# Design review: a minibinder for the biofilm growth-associated repressor

Target, the biofilm growth-associated repressor from Pseudomonadota: MSSAPEVEIPSVDAMRRNSAQAGALLKTLGNPDRLLILCQINRGEICVGDLEASTGIGQPTLSQQLTVLRAQGLVKTRRGGKRMYYSLASPAASAVLLTLYQIYCHGGNDPPPGE

Starting binder, 94 residues: PSAIEKLELLKKKADEQFVFIEKQFNKEKDPKKENTFFIHMLLYALISFLISKEIKRIEKNGGKASKKSKRFIKNVATLIDQLIEMGNKVIASN

Predicted starting complex, target first:
């Protein structure tokens, strides 16, 4: 609730807090393996086996990267029978990934590059 | 409409979305939604900057847009529409 009838402006604390979170997000995305994994997950929910096939990232590296992404809240999991499925859990990350795709990938007809 | 006129319309759209999302950011109490709005603001600012650069590049080329410039216009138009849709979903959540 607003404490005053003044014109509302962004607080310095809110700007600092969100700048730190954006920096952390970009640092996480700055890893080529994680960026490739996230780009594949951003295309749709995917199980670990299909993710390994599409990214070419084998074990144990794939599991280690997924653990990091899940711990940082970027992906979530769903059980589908015997398989575990991953999907994006961060609208902020989705927006950044989409922007990178549109800027770096000019032909929408081609498969996205490894980012 | 010329390529520059299309880009000016897209820049206006991105700048208007920046202001709209800034209002959502200022009133948002959920930290996750607040941060998502902050990211959208940064992306709209980046888009506006990239559009301005492209306009200047076309002006230096005698006002003639290359095929690369025309693809940029299409991609940015699509991106802005997608970001608007994503932002509306965030606003509507809860």
């Amino acid at each position: 609730m607003s404490s005053a009838p003044e014109v509302e402006i962004p607080s310095v604390d809110a700007m600092r807090r969100n700048s730190a979170q954006a920096g952390a997000l970009l640092k996480t995305l700055g890893n080529p393996d994680r960026l490739l994994i996230l780009c594949q997950i951003n295309r749709g929910e995917i199980c670990v086996g299909d993710l390994e096939a599409s990214t070419g990232i084998g074990q144990p590296t794939l599991s280690q990267q997924l653990t990091v992404l899940r711990a940082q809240g970027l992906v979530k999991t769903r059980r589908g029978g015997k398989r575990m499925y991953y999907s994006l859990a961060s609208p902020a990350a989705s927006a950044v990934l989409l922007t990178l795709y549109q800027i770096y990938c000019h032909g929408g007809n081609d498969p996205p590059p490894g980012e | 409409p010329s390529a520059i006129e299309k880009l000016e319309l897209l820049k206006k759209k991105a700048d208007e979305q920046f202001v709209f999302i800034e209002k959502q950011f200022n009133k948002e109490k959920d930290p996750k939604k607040e941060n998502t709005f902050f990211i959208h603001m940064l992306l709209y600012a980046l888009i506006s900057f990239l559009i301005s650069k492209e306009i200047k590049r076309i002006e230096k080329n005698g006002g003639k847009a290359s095929k690369k410039s025309k693809r940029f216009i299409k991609n940015v138009a699509t991106l802005i529409d997608q970001l608007i849709e994503m932002g509306n979903k965030v606003i509507a959540s809860n």

The site spans two helical stretches of the target, around N18 and A95, plus the loop at P10. Binder helix 1 meets the loop, helix 2 bridges both stretches, and helix 3 lies along target S94 to Q102. All structures and binding changes here are computed, not measured. Each mutant is built from and compared with the incumbent, the best design so far.

## 1. E22Y and F38Y

Predicted binding after E22Y and F38Y is weaker. On helix 1, Y22 covers target V7 to P10 and hydrogen-bonds to the loop's backbone, where glutamate only grazed P10. On helix 2, Y38 keeps phenylalanine's contacts with target M15, N18, S19 and A22. Burying its hydroxyl may be costly, but the contacts alone do not explain the loss.

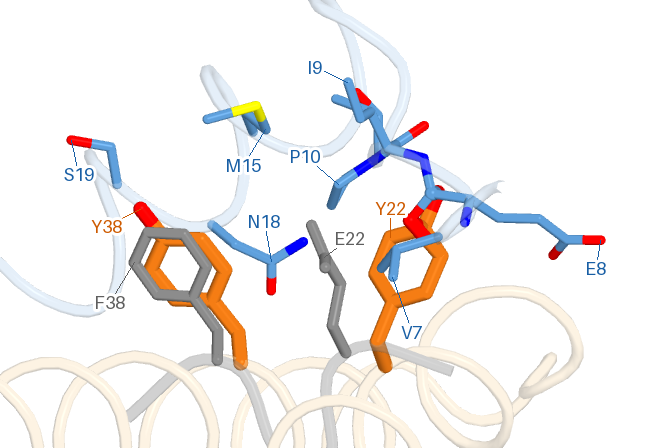
F38Y and E22Y beside target V7 to P10, M15, N18 and S19, with old side chains gray, new ones orange and target residues blue. Throughout, dashed lines are the polar contacts of just the one model drawn; the text counts only contacts that most of the models share.

## 2. P1M and Q82K

P1M with Q82K is expected to leave the complex about as stable. Binder position 1 makes no lasting contact either way. On helix 3, K82 still rests on target L98 but loses glutamine's hydrogen bond to Q102, suggesting that bond is dispensable.

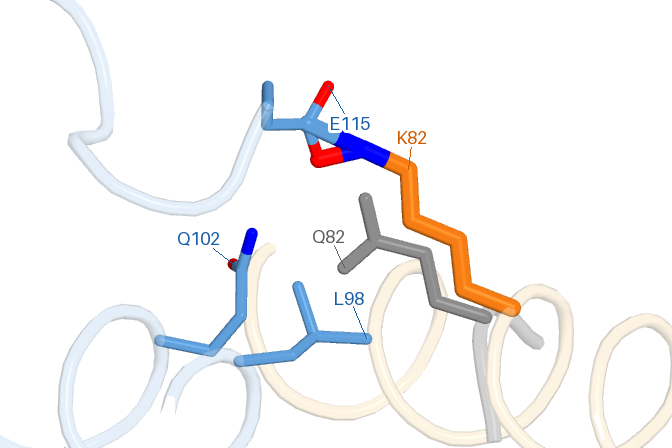
Q82K with target L98, Q102 and E115.

## 3. F38Q and L83K

F38Q with L83K appears in the model to impair binding. Q38 abandons phenylalanine's patch, and K83 on helix 3 trades packing on target A95 for a brush with T99. The binder shifts, gaining contact with target V96 while helix 1 loses contacts at P10, A14 and N18. Either polar replacement could be removing useful hydrophobic packing.

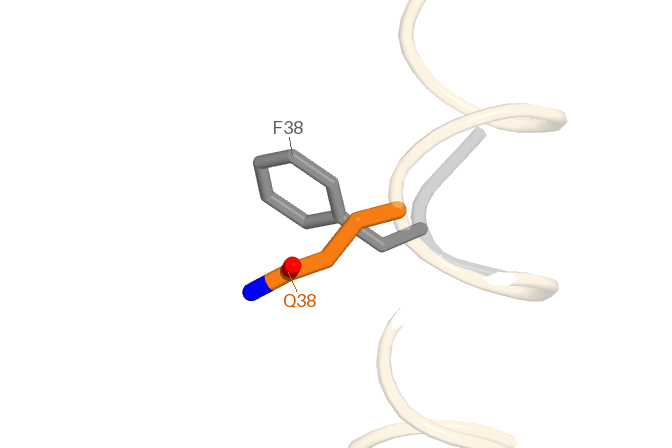
F38Q, with the old binder overlaid on the new pose and no target residue close enough to draw.

## 4. N35F and R57Y

For the N35F and R57Y mutant, the interface is predicted to bind better. On helix 2, N35 hydrogen-bonded to target N18 and Q21. F35 packs against both and reaches A22, L25 and A92, bridging the two helical stretches. Covering this nonpolar surface probably outweighs the lost bonds, since binder position 57 has no steady contact, though neither swap is tested alone. Both carry forward into the new incumbent.

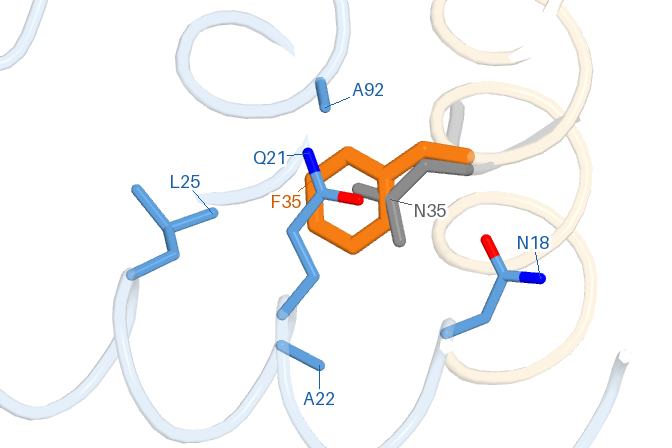
N35F among target N18, Q21, A22, L25 and A92.

## 5. S69D and L79V

With S69D and L79V, the binder should bind about as strongly. On helix 3, position 69 stays off the interface. The shorter V79 keeps target T99 and Q102 but lets go of L98, while binder L43 picks up target V96, perhaps compensating. The incumbent stays.

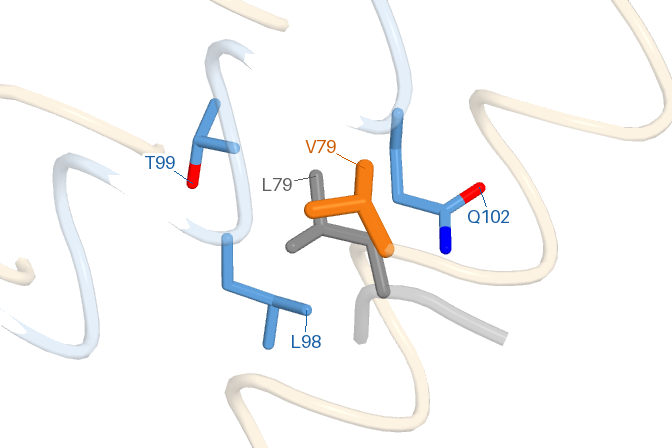
L79V against target L98, T99 and Q102.

## 6. F38W and L43R

The F38W and L43R mutant's predicted affinity drops sharply. The binder adopts a different pose, in which W38 retains only target M15. On helix 2, L43 lay against target A95 and T99; R43 touches A95 and L98 and hydrogen-bonds to T99 and Q102. A larger ring or a charge in the middle of the interface may not fit the original arrangement.

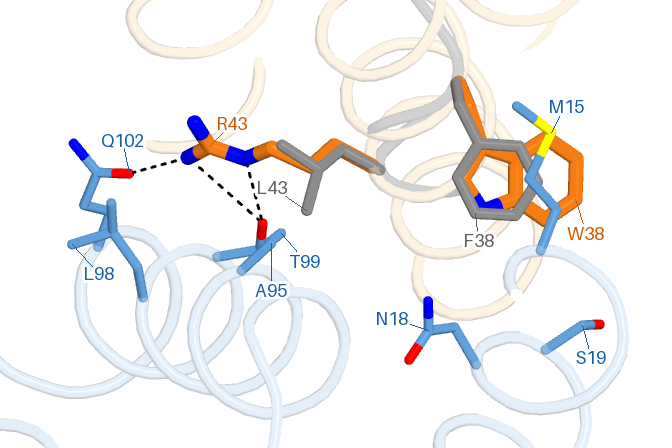
F38W and L43R near target M15, N18, S19, A95, L98, T99 and Q102, with the old binder overlaid on the new pose.

## 7. K68D and L83W

Computed binding after K68D and L83W is much weaker. D68 loses lysine's glancing contact with target H106. W83 leaves target A95 to pack on and hydrogen-bond to T99, and binder N75 and Q82 lose their bonds to target Q102. The bulky indole may displace helix 3, although the charge reversal could also matter.

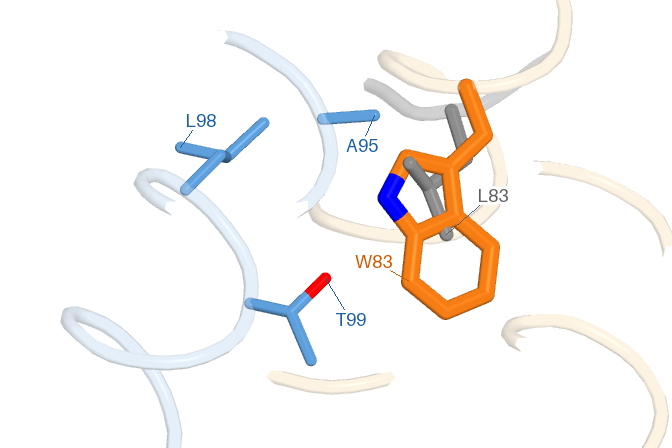
L83W beside target A95, L98 and T99.

## 8. T36Y and T78Y

T36Y with T78Y is expected to leave binding essentially unchanged. Y36 on helix 2 adds target A92 to threonine's contact with P91. Y78 on helix 3 packs on target Q102, previously just grazed, while binder Q82 loses its bond there. Both rings seem to fit without net benefit.

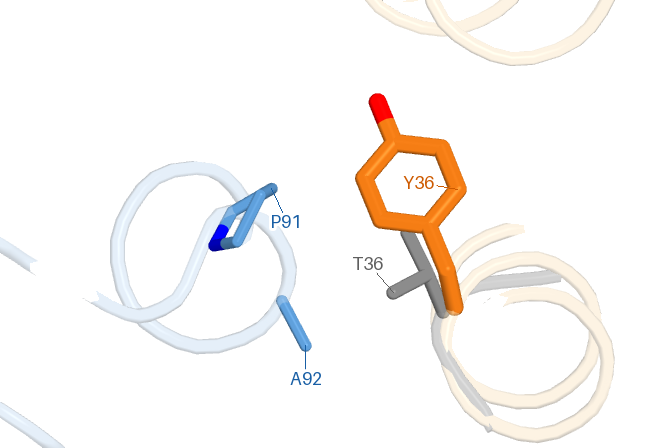
T36Y next to target P91 and A92.

## 9. E34I and Q82R

As modeled, E34I with Q82R severely impairs binding. On helix 2, E34 formed a salt bridge with target R17 and a hydrogen bond to N18; isoleucine can make neither. Helix 1 also loses contacts with target P10, A14 and N18. R82 keeps only target L98, as lysine did without penalty, so E34I is the likelier cause.

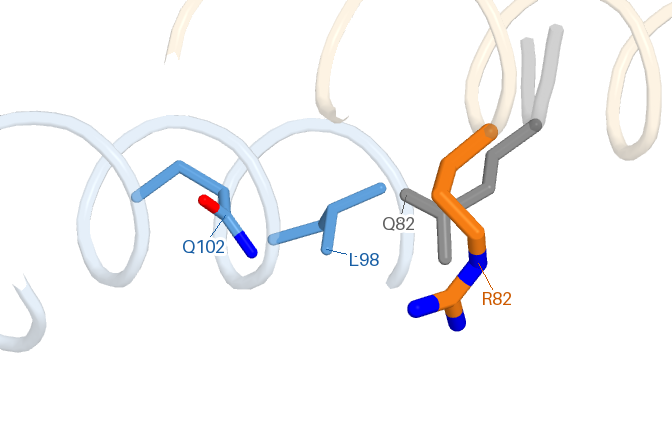
Q82R with target L98 and Q102.

## 10. H40F and L79V

For H40F with L79V, the interface is predicted to bind about the same. F40 on helix 2 settles on target A95, which histidine scarcely reached, and V79 again releases L98. Binder N75 gains a hydrogen bond to target H106, but the added contacts bring no evident advantage.

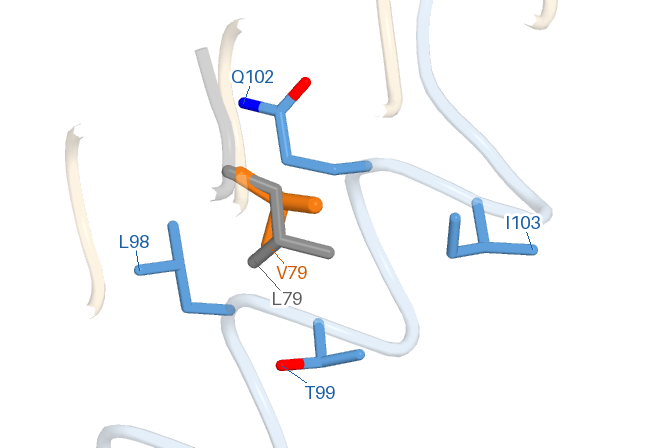
L79V near target L98, T99, Q102 and I103.

## 11. L43W and Q82R

Given L43W and Q82R, the binder is expected to bind far less strongly. No reliable placement emerges, so the new contacts are unknown. Tryptophan may be too large for leucine's place against target A95 and T99, though R82 could contribute.

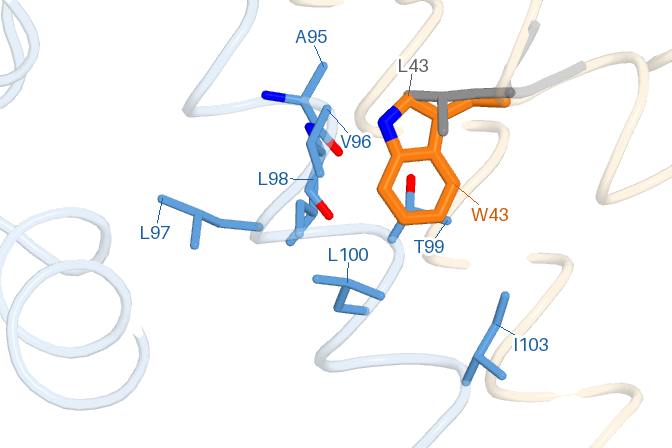
L43W with target A95 to L100 and I103, the mutant superimposed on the incumbent's pose.

## 12. K68S and N75T

The K68S and N75T mutant's computed affinity falls steeply, and its pose is uncertain. In the incumbent, K68 skims target H106, while N75 on helix 3 packs on H106 and hydrogen-bonds to the backbone of Q102. The shorter threonine may not reach that backbone, but a role for K68 remains possible.

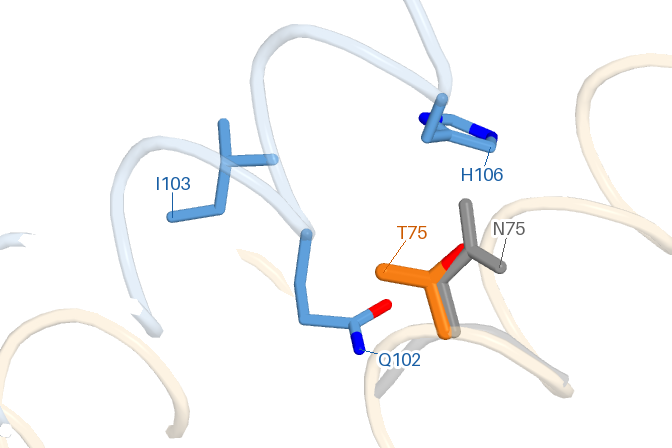
N75T near target Q102, I103 and H106, the mutant superimposed on the incumbent's pose.

## 13. F38N and L43V

Predicted binding after F38N and L43V is far weaker, with no dependable pose. Both swaps shrink helix 2 side chains, one facing target M15 to A22 and the other A95 and T99. They plausibly loosen the hold on both stretches, though their effects cannot be separated.

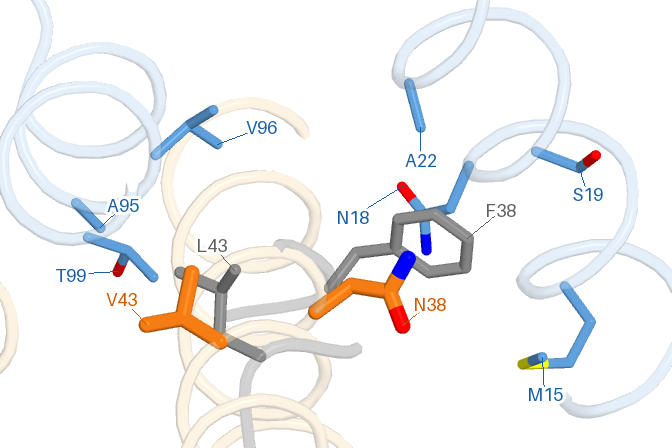
F38N and L43V with target M15, N18, S19, A22, A95, V96 and T99.

## 14. L43S and Q82A

L43S with Q82A is expected to weaken the complex greatly, and the binder cannot be placed with confidence. Serine would supply little of leucine's nonpolar surface against target A95 and T99. Alanine may also forfeit the packing on target L98 that glutamine and lysine share.

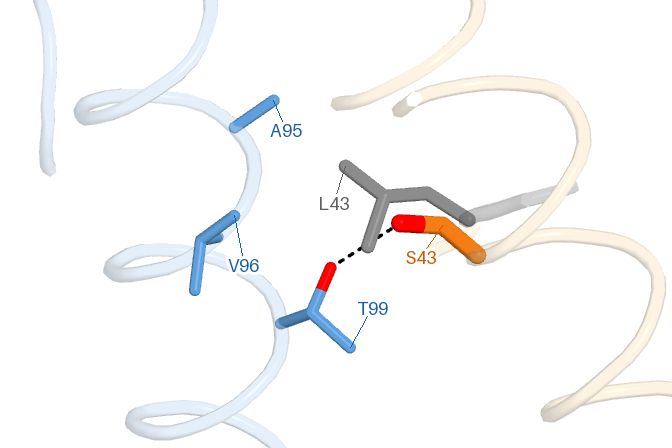
L43S facing target A95, V96 and T99.

## 15. R71K and L79Y

In the model, R71K with L79Y badly impairs binding. On helix 3, K71 only brushes target H106, where arginine packed. Y79 keeps leucine's partners and hydrogen-bonds to target T99, yet binder L50, N75 and L83 lose contacts with target I103, Q102 and A95, respectively. Since valine is tolerated here, the ring may be wedging the surfaces apart.

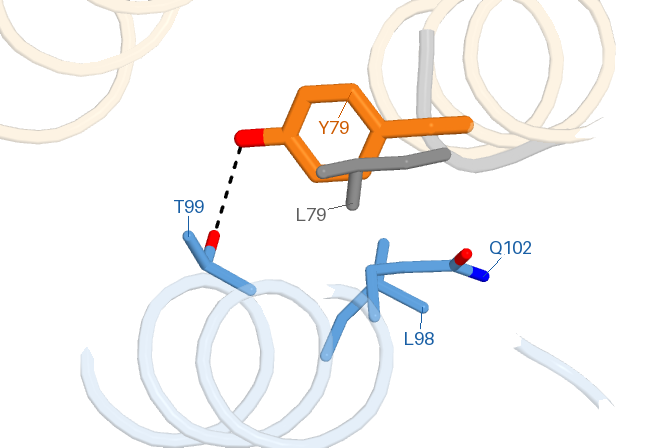
L79Y against target L98, T99 and Q102.

## 16. E22L and L79V

For E22L with L79V, the interface is predicted to bind better. Glutamate touched target P10; L22 adds V7, matching a nonpolar side chain to a nonpolar patch. V79 here retains target L98, T99 and Q102. Binder L43 gains target V96, while L50's packing and Q82's hydrogen bond disappear. L79V was in two neutral mutants, so E22L probably supplies the gain, though the pair may cooperate. Both swaps are kept.

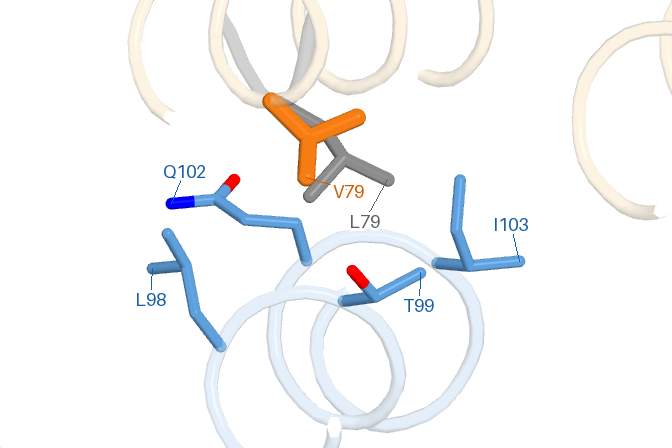
L79V alongside target L98, T99, Q102 and I103.

## What this target wants

The best design is mutant 16, carrying E22L, N35F, R57Y and L79V. Its interface is modeled with confidence, and its predicted binding is far better than the starting binder's.

Final binder: PSAIEKLELLKKKADEQFVFILKQFNKEKDPKKEFTFFIHMLLYALISFLISKEIKYIEKNGGKASKKSKRFIKNVATVIDQLIEMGNKVIASN

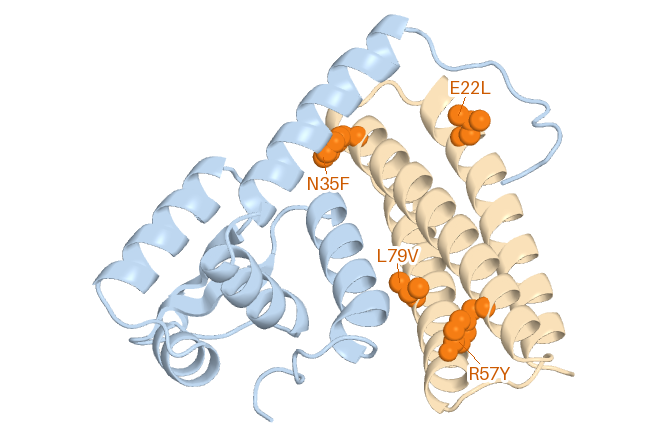
The whole final complex, with the target pale blue, the binder pale orange and side chains that differ from the start as orange spheres.

The predictions favor a closely fitted hydrophobic face. On the binder, that means leucine at 22 against target V7 and P10, phenylalanine at 35 reaching L25 and A92, and phenylalanine at 38 over M15 to A22. Along target A95 to Q102, they favor leucine at binder 43 and 83, and valine or leucine at 79.

They also favor keeping the polar anchors: an acid at binder 34 for target R17, and asparagine at 75 for the backbone of target Q102. Binder K68 and R71, near target H106, are safest left alone. Positions 36, 40 and 78 accept rings without gain, and Q82's hydrogen bond appears optional.

Avoid large aromatics at binder 43, 79 and 83, and small or charged replacements for L43. Every mutant altering F38 or L43 is predicted to bind worse, even when it adds hydrogen bonds. All swaps came in pairs, so these preferences for single positions remain inferences.